Scientist: The target is a helicase-associated domain-containing protein from Streptomyces, possibly just one domain of it. Its sequence is MKGSGPFLRGLAALQQYAQREGHVRVPRQWTEHLPTASTGAAGAAEGGGDVSAVRLGVWLSNTRQRRENLTGEQRQALAALGVDWAA

The starting design is a 91-residue minibinder: KKKKKKKKEEEEEDEDGEVDADDLLKLIVKVAKKIKKKYGHSPEGRKKAQKLFNKILKSILTLFLLFKENGNDGKITKKDIKKEIEKHLDS

Where do the two meet?

Colleague: The structures and binding effects we discuss are computed, not measured. The binder's second and third helices lie against two helical stretches of the target, Ser4 to Gln19 and Glu73 to Leu81. The target offers hydrophobic side chains there, including Phe7, Leu8, Leu11 and Leu81, with polar ones such as Ser4, Gln15 and Glu73 around them. The binder also reaches the target's loop at Pro35 to Ala37. Each step mutates the binder and is compared with the reference, the best design so far.

Scientist: What happens with Asp22 to Asn, in the second helix?

Colleague: It ranks about the same, so the starting design remains the reference. Both side chains hydrogen-bond to the target's Ser4, which suggests that this bond does not need a negative charge. Nearby, the binder's Leu65 picks up the target's Leu8, while its Leu57 loses the target's Leu11.

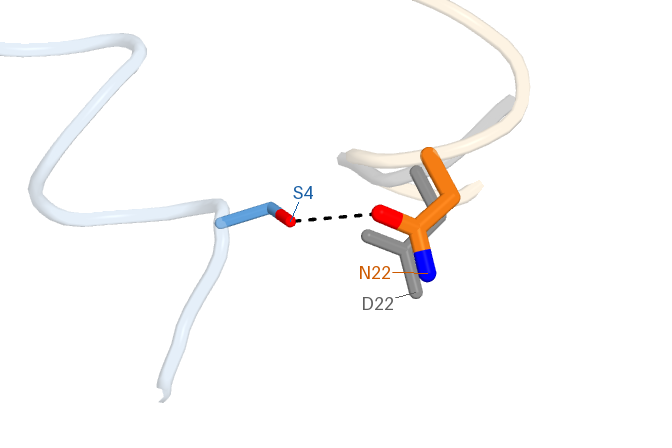
Asp22 to Asn beside the target's Ser4, with the old side chain in gray, the new one in orange and target residues in blue. Dashes in these pictures mark polar contacts in a single prediction; the text counts only contacts that most of the models share.

Scientist: And Phe64 to Met, in the third helix?

Colleague: That ranks worse and is dropped. Methionine rests against the target's Leu8 just as phenylalanine does, so the contacts alone don't explain it. A broad, rigid ring may cover that leucine better, or support the binder's own fold.

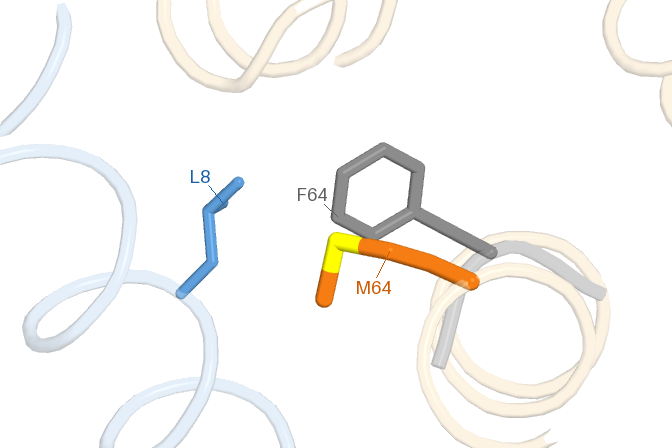
Phe64 to Met, with the target's Leu8.

Scientist: What about Leu25 to Ile, in the second helix?

Colleague: The ranking hardly moves, and leucine stays. Isoleucine, the same size but branched nearer the backbone, meets the same target residues: Phe7, Leu8, Glu73 and Gln74. The binder's Leu57 and Leu61 lose touch with the target's Leu11 and Leu8, respectively, at no evident cost.

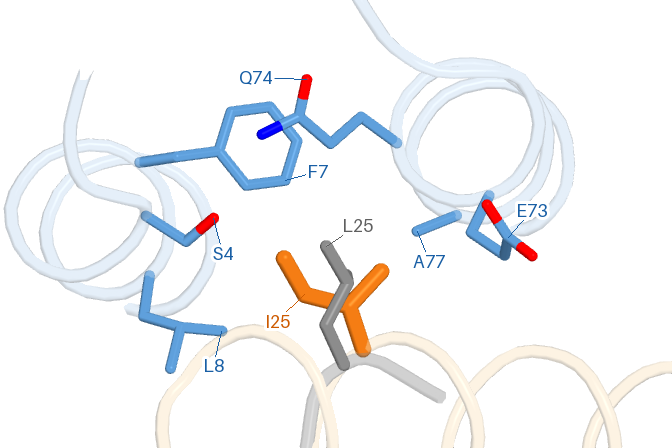
Leu25 to Ile among the target's Ser4, Phe7, Leu8, Glu73, Gln74 and Ala77.

Scientist: Suppose Leu57 to Tyr comes together with Phe64 to Gln.

Colleague: The pair ranks far worse and is discarded. In the reference, Leu57 lies against the target's Leu11, Gln15 and Leu81, and Phe64 covers the target's Leu8. The mutant cannot be placed reliably, so its contacts are unknown. Both mutations bring polar groups to largely hydrophobic spots, a plausible cause, but their effects can't be separated.

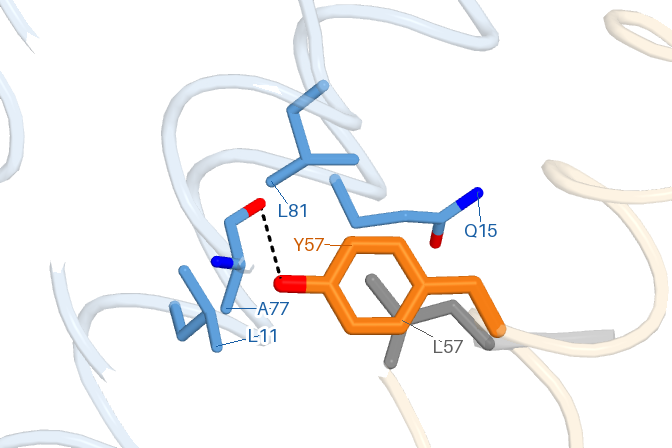
Leu57 to Tyr, with the target's Leu11, Gln15, Ala77 and Leu81.

Scientist: How does Leu66 to Ile fare, further along the third helix?

Colleague: It ranks level with the reference and is not adopted. Leucine touches Pro35 and Thr36 in the target's loop, whereas isoleucine reaches only Pro35. The contact with the threonine seems to add little.

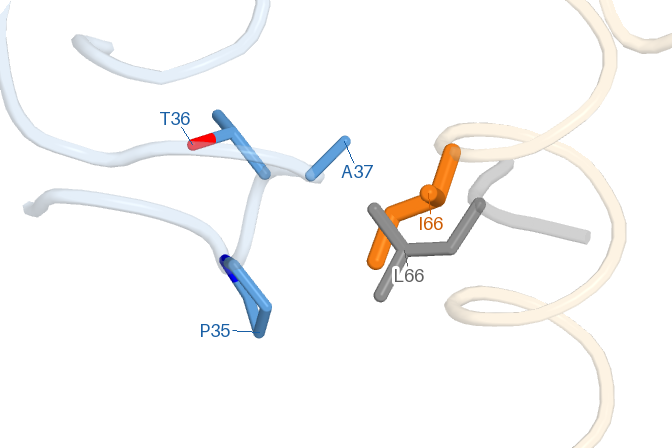
Leu66 to Ile by the target's Pro35, Thr36 and Ala37.

Scientist: What do Asp22 to Glu and Asn54 to Lys do together?

Colleague: That design is predicted to bind more weakly, so neither is kept. Glu22, one carbon longer than aspartate, loses the hydrogen bond to the target's Ser4 and only grazes Ser4 and Met1. Lys54 preserves a backbone hydrogen bond with the target's Gln15 and adds contact with Ala18. The lost bond is a reasonable suspect, though the lysine could also be responsible.

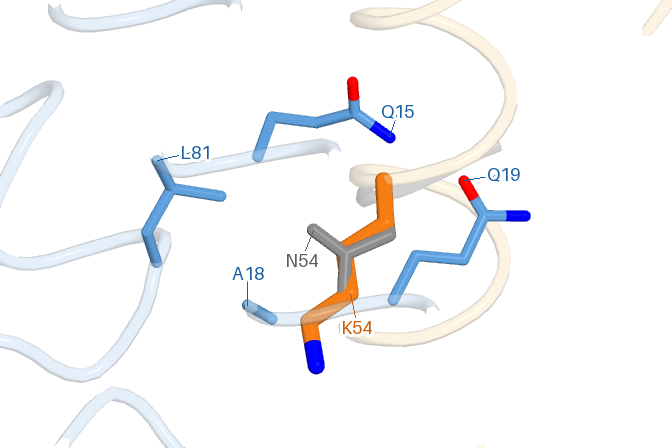
Asn54 to Lys, with the target's Gln15, Ala18, Gln19 and Leu81.

Scientist: And Glu69 to Ile, in the third helix?

Colleague: No real change in rank, and glutamate stays. It lies against Ala37 in the target's loop, while isoleucine finds no lasting partner, although the binder's Leu61 gains contact with the target's Leu11. A hydrophobic side chain apparently has little to bury at this edge.

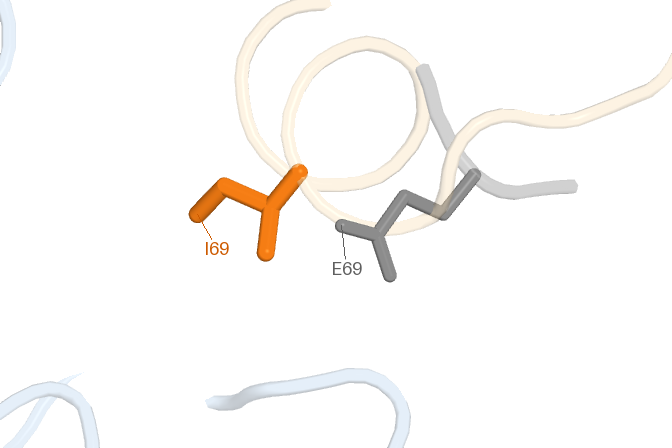
Glu69 to Ile, with the old binder laid onto the new pose and no target residue near enough to draw.

Scientist: What comes of Lys58 to Ser?

Colleague: The two designs rank alike, so the reference holds. Lysine lies along the target's Gln15, and the much shorter serine only brushes Gln15 and Gln19. Neither the length nor the charge appears necessary at this third-helix position.

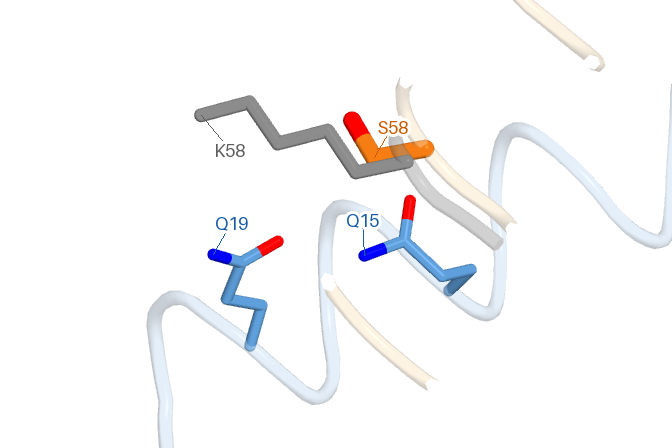
Lys58 to Ser near the target's Gln15 and Gln19.

Scientist: One turn along, what about Leu61 to Gly?

Colleague: It is predicted to bind far more weakly and is rejected. Leucine sits against the target's Leu8 and Ala12, but glycine has no side chain and makes no stable contact. The binder's Leu65 now touches the target's Arg9, without making up the loss. The mutation probably leaves a hole in the hydrophobic packing, and glycine's flexibility may also loosen the helix.

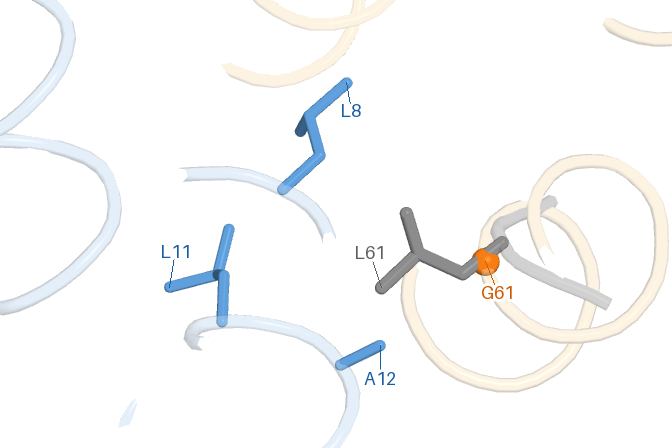
Leu61 to Gly, with the target's Leu8, Leu11 and Ala12.

Scientist: How about Leu25 to Trp?

Colleague: Tryptophan ranks lower, so leucine remains. It keeps the target's Phe7, Leu8, Glu73 and Gln74 and adds Ser4 and Ala77. The binder's Phe53 also gains the target's Ala77, and its Asn54 gains Leu81. More contact need not mean a better fit: the large, rigid ring may be awkward to seat between the target's helices.

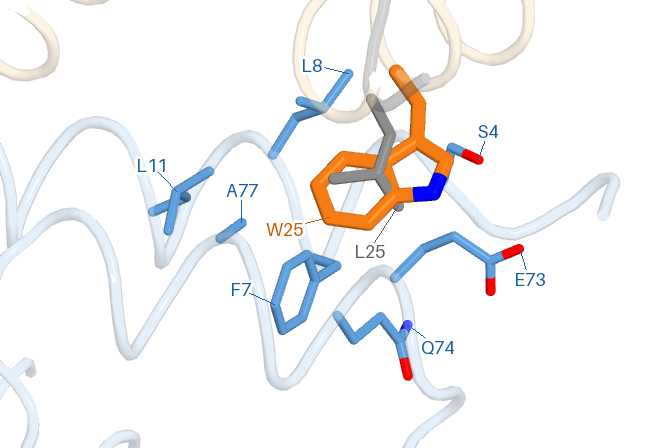
Leu25 to Trp among the target's Ser4, Phe7, Leu8, Leu11, Glu73, Gln74 and Ala77.

Scientist: Take Lys26 to Asp with Leu66 to Ala.

Colleague: Together they leave the ranking much as it was, and neither is carried forward. Lys26, in the second helix, only skims the target's Glu73, and aspartate puts a like charge near it. Ala66 gives up the target's Pro35 and Thr36. Both look unfavorable chemically, so the lack of a penalty suggests that these positions contribute little here.

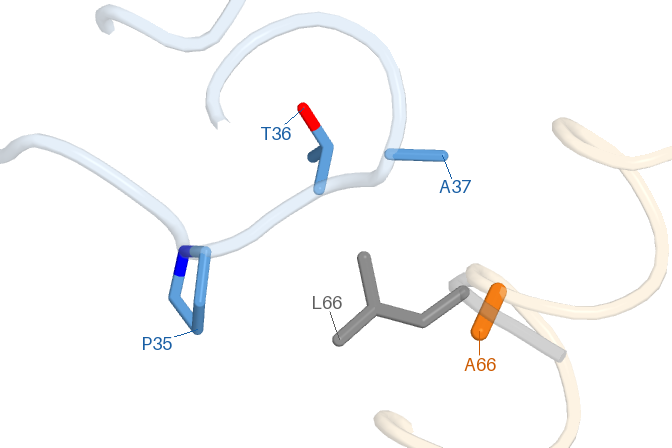
Leu66 to Ala by the target's Pro35, Thr36 and Ala37.

Scientist: What is the result of Ala21 to Ser with Phe53 to Arg?

Colleague: A far lower ranking, and both are dropped. Ser21 keeps the target's Ser4 and hydrogen-bonds to the backbone of Gly5, but loses Leu8. Arg53 keeps the target's Ala80 but loses Leu81, and the binder's Leu57 comes away from the target's Leu11 and Gln15. Trading hydrophobic packing for polar and charged groups is the likely problem, though I can't assign it to either mutation.

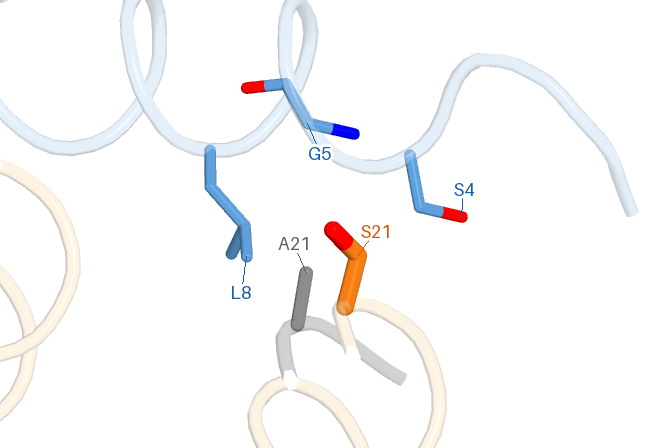
Ala21 to Ser, with the target's Ser4, Gly5 and Leu8.

Scientist: And Leu57 to Phe with Glu69 to His?

Colleague: This combination ranks worse and is set aside. Phe57 meets the same target residues as leucine, namely Leu11, Gln15 and Leu81, but the binder's neighboring Lys58 loses Gln15. His69 only glances off the target's Ala37 and Val51. Since position 69 tolerates isoleucine, I suspect crowding by the ring at 57, but that mutation never appears alone.

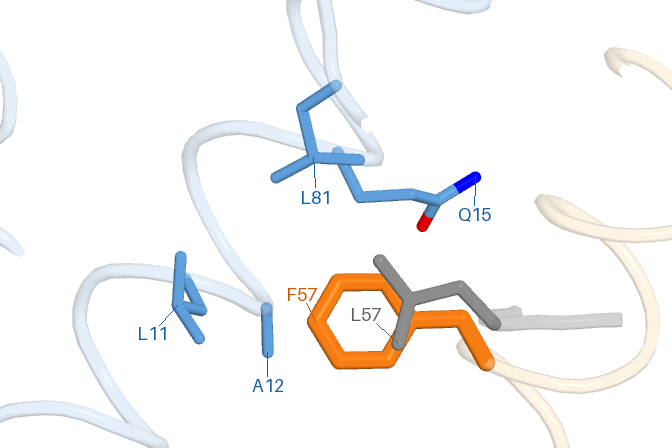
Leu57 to Phe, with the target's Leu11, Ala12, Gln15 and Leu81.

Scientist: What does Leu25 to Met do?

Colleague: It is predicted to bind more tightly and becomes the reference. Its target partners are still Phe7, Leu8, Glu73 and Gln74. Elsewhere, the binder's Asn54 gains a hydrogen bond to the backbone of the target's Gln15 and contact with Leu81. Methionine is unbranched and flexible, so it may settle into a space that leucine and isoleucine fill adequately and tryptophan overfills.

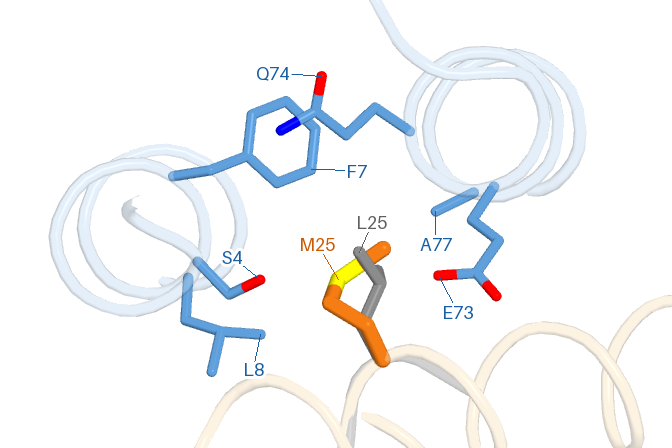
Leu25 to Met among the target's Ser4, Phe7, Leu8, Glu73, Gln74 and Ala77.

Scientist: On that reference, what about Lys33 to His and Lys58 to His?

Colleague: The design ranks no differently, so both lysines stay. His33 hydrogen-bonds to the target's Gln76, which Lys33 now scarcely reaches. His58 keeps the contact with the target's Gln15 and adds a hydrogen bond to it. Such bonds may gain little because they replace bonds to water.

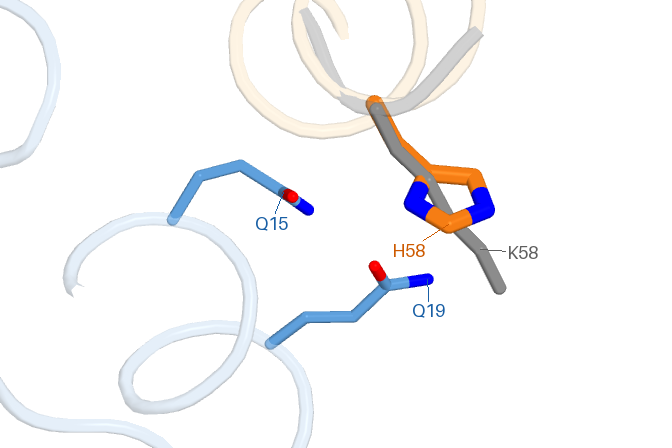
Lys58 to His near the target's Gln15 and Gln19.

Scientist: How does Gln50 to Arg compare, in the third helix?

Colleague: It ranks roughly equal and is not taken up. Glutamine rests on the target's Leu81 and hydrogen-bonds to its backbone. Arginine loses the bond but lies across Leu81 and Gly82, while the binder's Asn54 slips off Leu81. The bond seems dispensable, or the new packing offsets it.

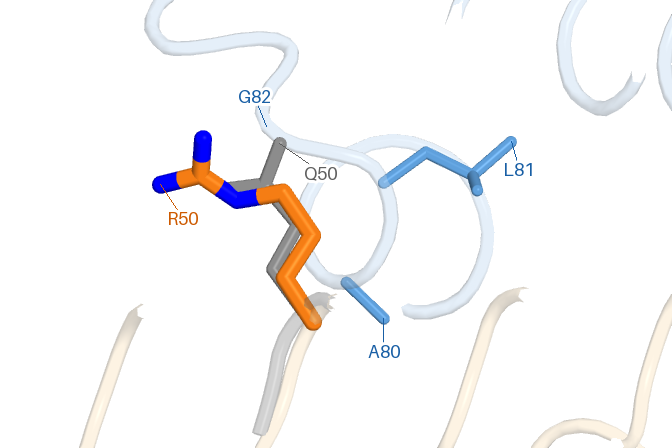
Gln50 to Arg, with the target's Ala80, Leu81 and Gly82.

Scientist: And Ile28 to Thr, in the second helix?

Colleague: The ranking is essentially unchanged, and isoleucine is retained. It makes only faint contact with the target's Leu8, Leu11 and Ala77, and threonine just brushes Ala77. With so little packing to lose, a smaller, more polar side chain seems acceptable.

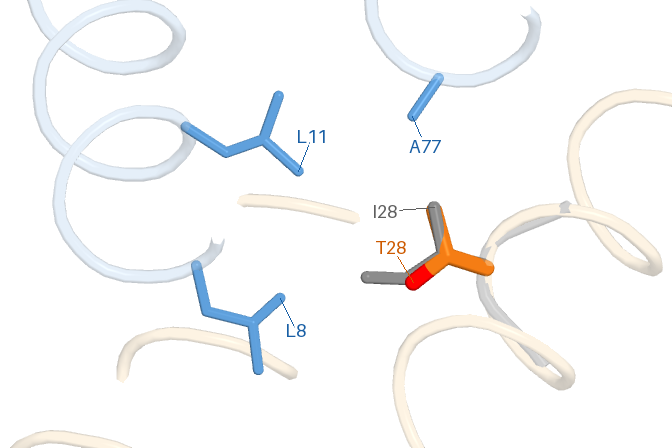
Ile28 to Thr, with the target's Leu8, Leu11 and Ala77.

Scientist: What happens with Val29 to Ala and Lys55 to Arg?

Colleague: The pair ranks higher and becomes the reference. Valine touches the target's Glu73 and Gln76, while alanine keeps only Glu73. Position 55, in the third helix, has no persistent target contact with either side chain. The binder's Lys26 now lies against the target's Glu73 and its Phe53 reaches Ala77, while its Met25 loses Leu8. Alanine is small and favors helices, so it may let the binder seat differently, but the credit belongs to both mutations together.

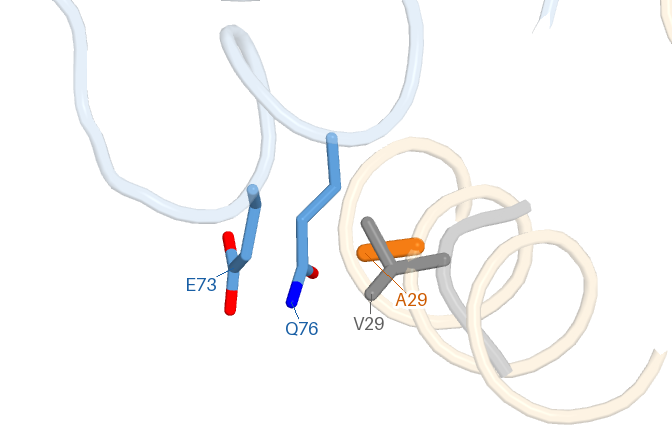
Val29 to Ala beside the target's Glu73 and Gln76.

Scientist: And Gly17 to Ala with Lys26 to Arg?

Colleague: They rank on a par with the reference and are not kept. Position 17, in a binder loop, stays clear of the target either way. Arg26 lies against the target's Glu73 as lysine does, preserving both the positive charge and the contact.

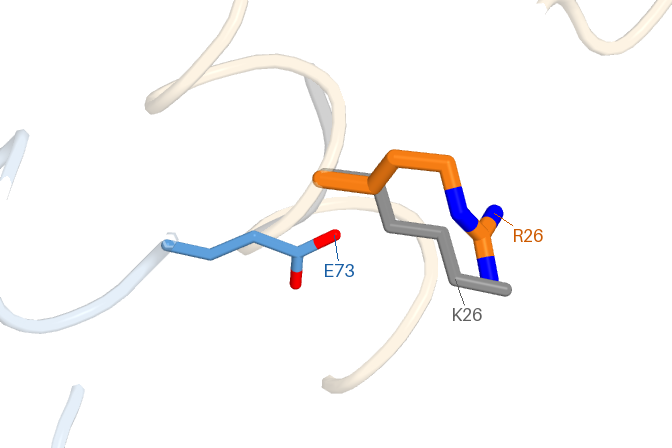
Lys26 to Arg beside the target's Glu73.

Scientist: Which design is best overall?

Colleague: The one carrying Leu25 to Met, Val29 to Ala and Lys55 to Arg. It ranks better than the start, and its interface is predicted with confidence. Its sequence is KKKKKKKKEEEEEDEDGEVDADDLMKLIAKVAKKIKKKYGHSPEGRKKAQKLFNRILKSILTLFLLFKENGNDGKITKKDIKKEIEKHLDS

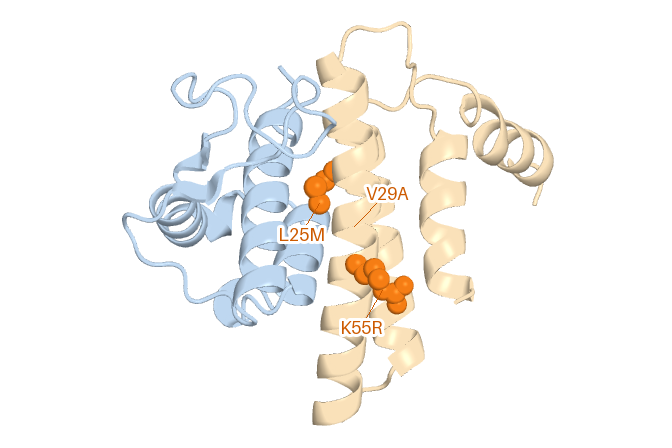
The final complex, with the target in pale blue, the binder in pale orange and side chains that differ from the start as orange spheres.

Scientist: So what does this target want from a binder?

Colleague: The predictions favor well-fitted hydrophobic side chains across its two helical stretches. At binder position 25, facing the target's Phe7, Glu73 and Gln74, methionine does best. The binder's Leu61 covers the target's Ala12, and removing that side chain is very costly. Phenylalanine is preferred to methionine at 64, although its contact with the target's Leu8 is not evident in the final model.

On evidence from paired mutations, the predictions also favor leucine at 57 against the target's Leu11, Gln15 and Leu81, phenylalanine at 53 against Ala77, Ala80 and Leu81, alanine at 21, and alanine at 29 with arginine at 55. A short hydrogen-bonding residue at 22 suits the target's Ser4, and the binder's Asn54 bonds to the target's Gln15. Binder positions 26, 28, 33, 50, 58, 66 and 69 tolerate the substitutions tried, without gaining from them.

The things to avoid are tryptophan at 25, glycine at 61 and, less certainly, aromatic rings at 57 or polar replacements at 21, 53 and 64. Extra contacts alone are not enough to raise predicted affinity.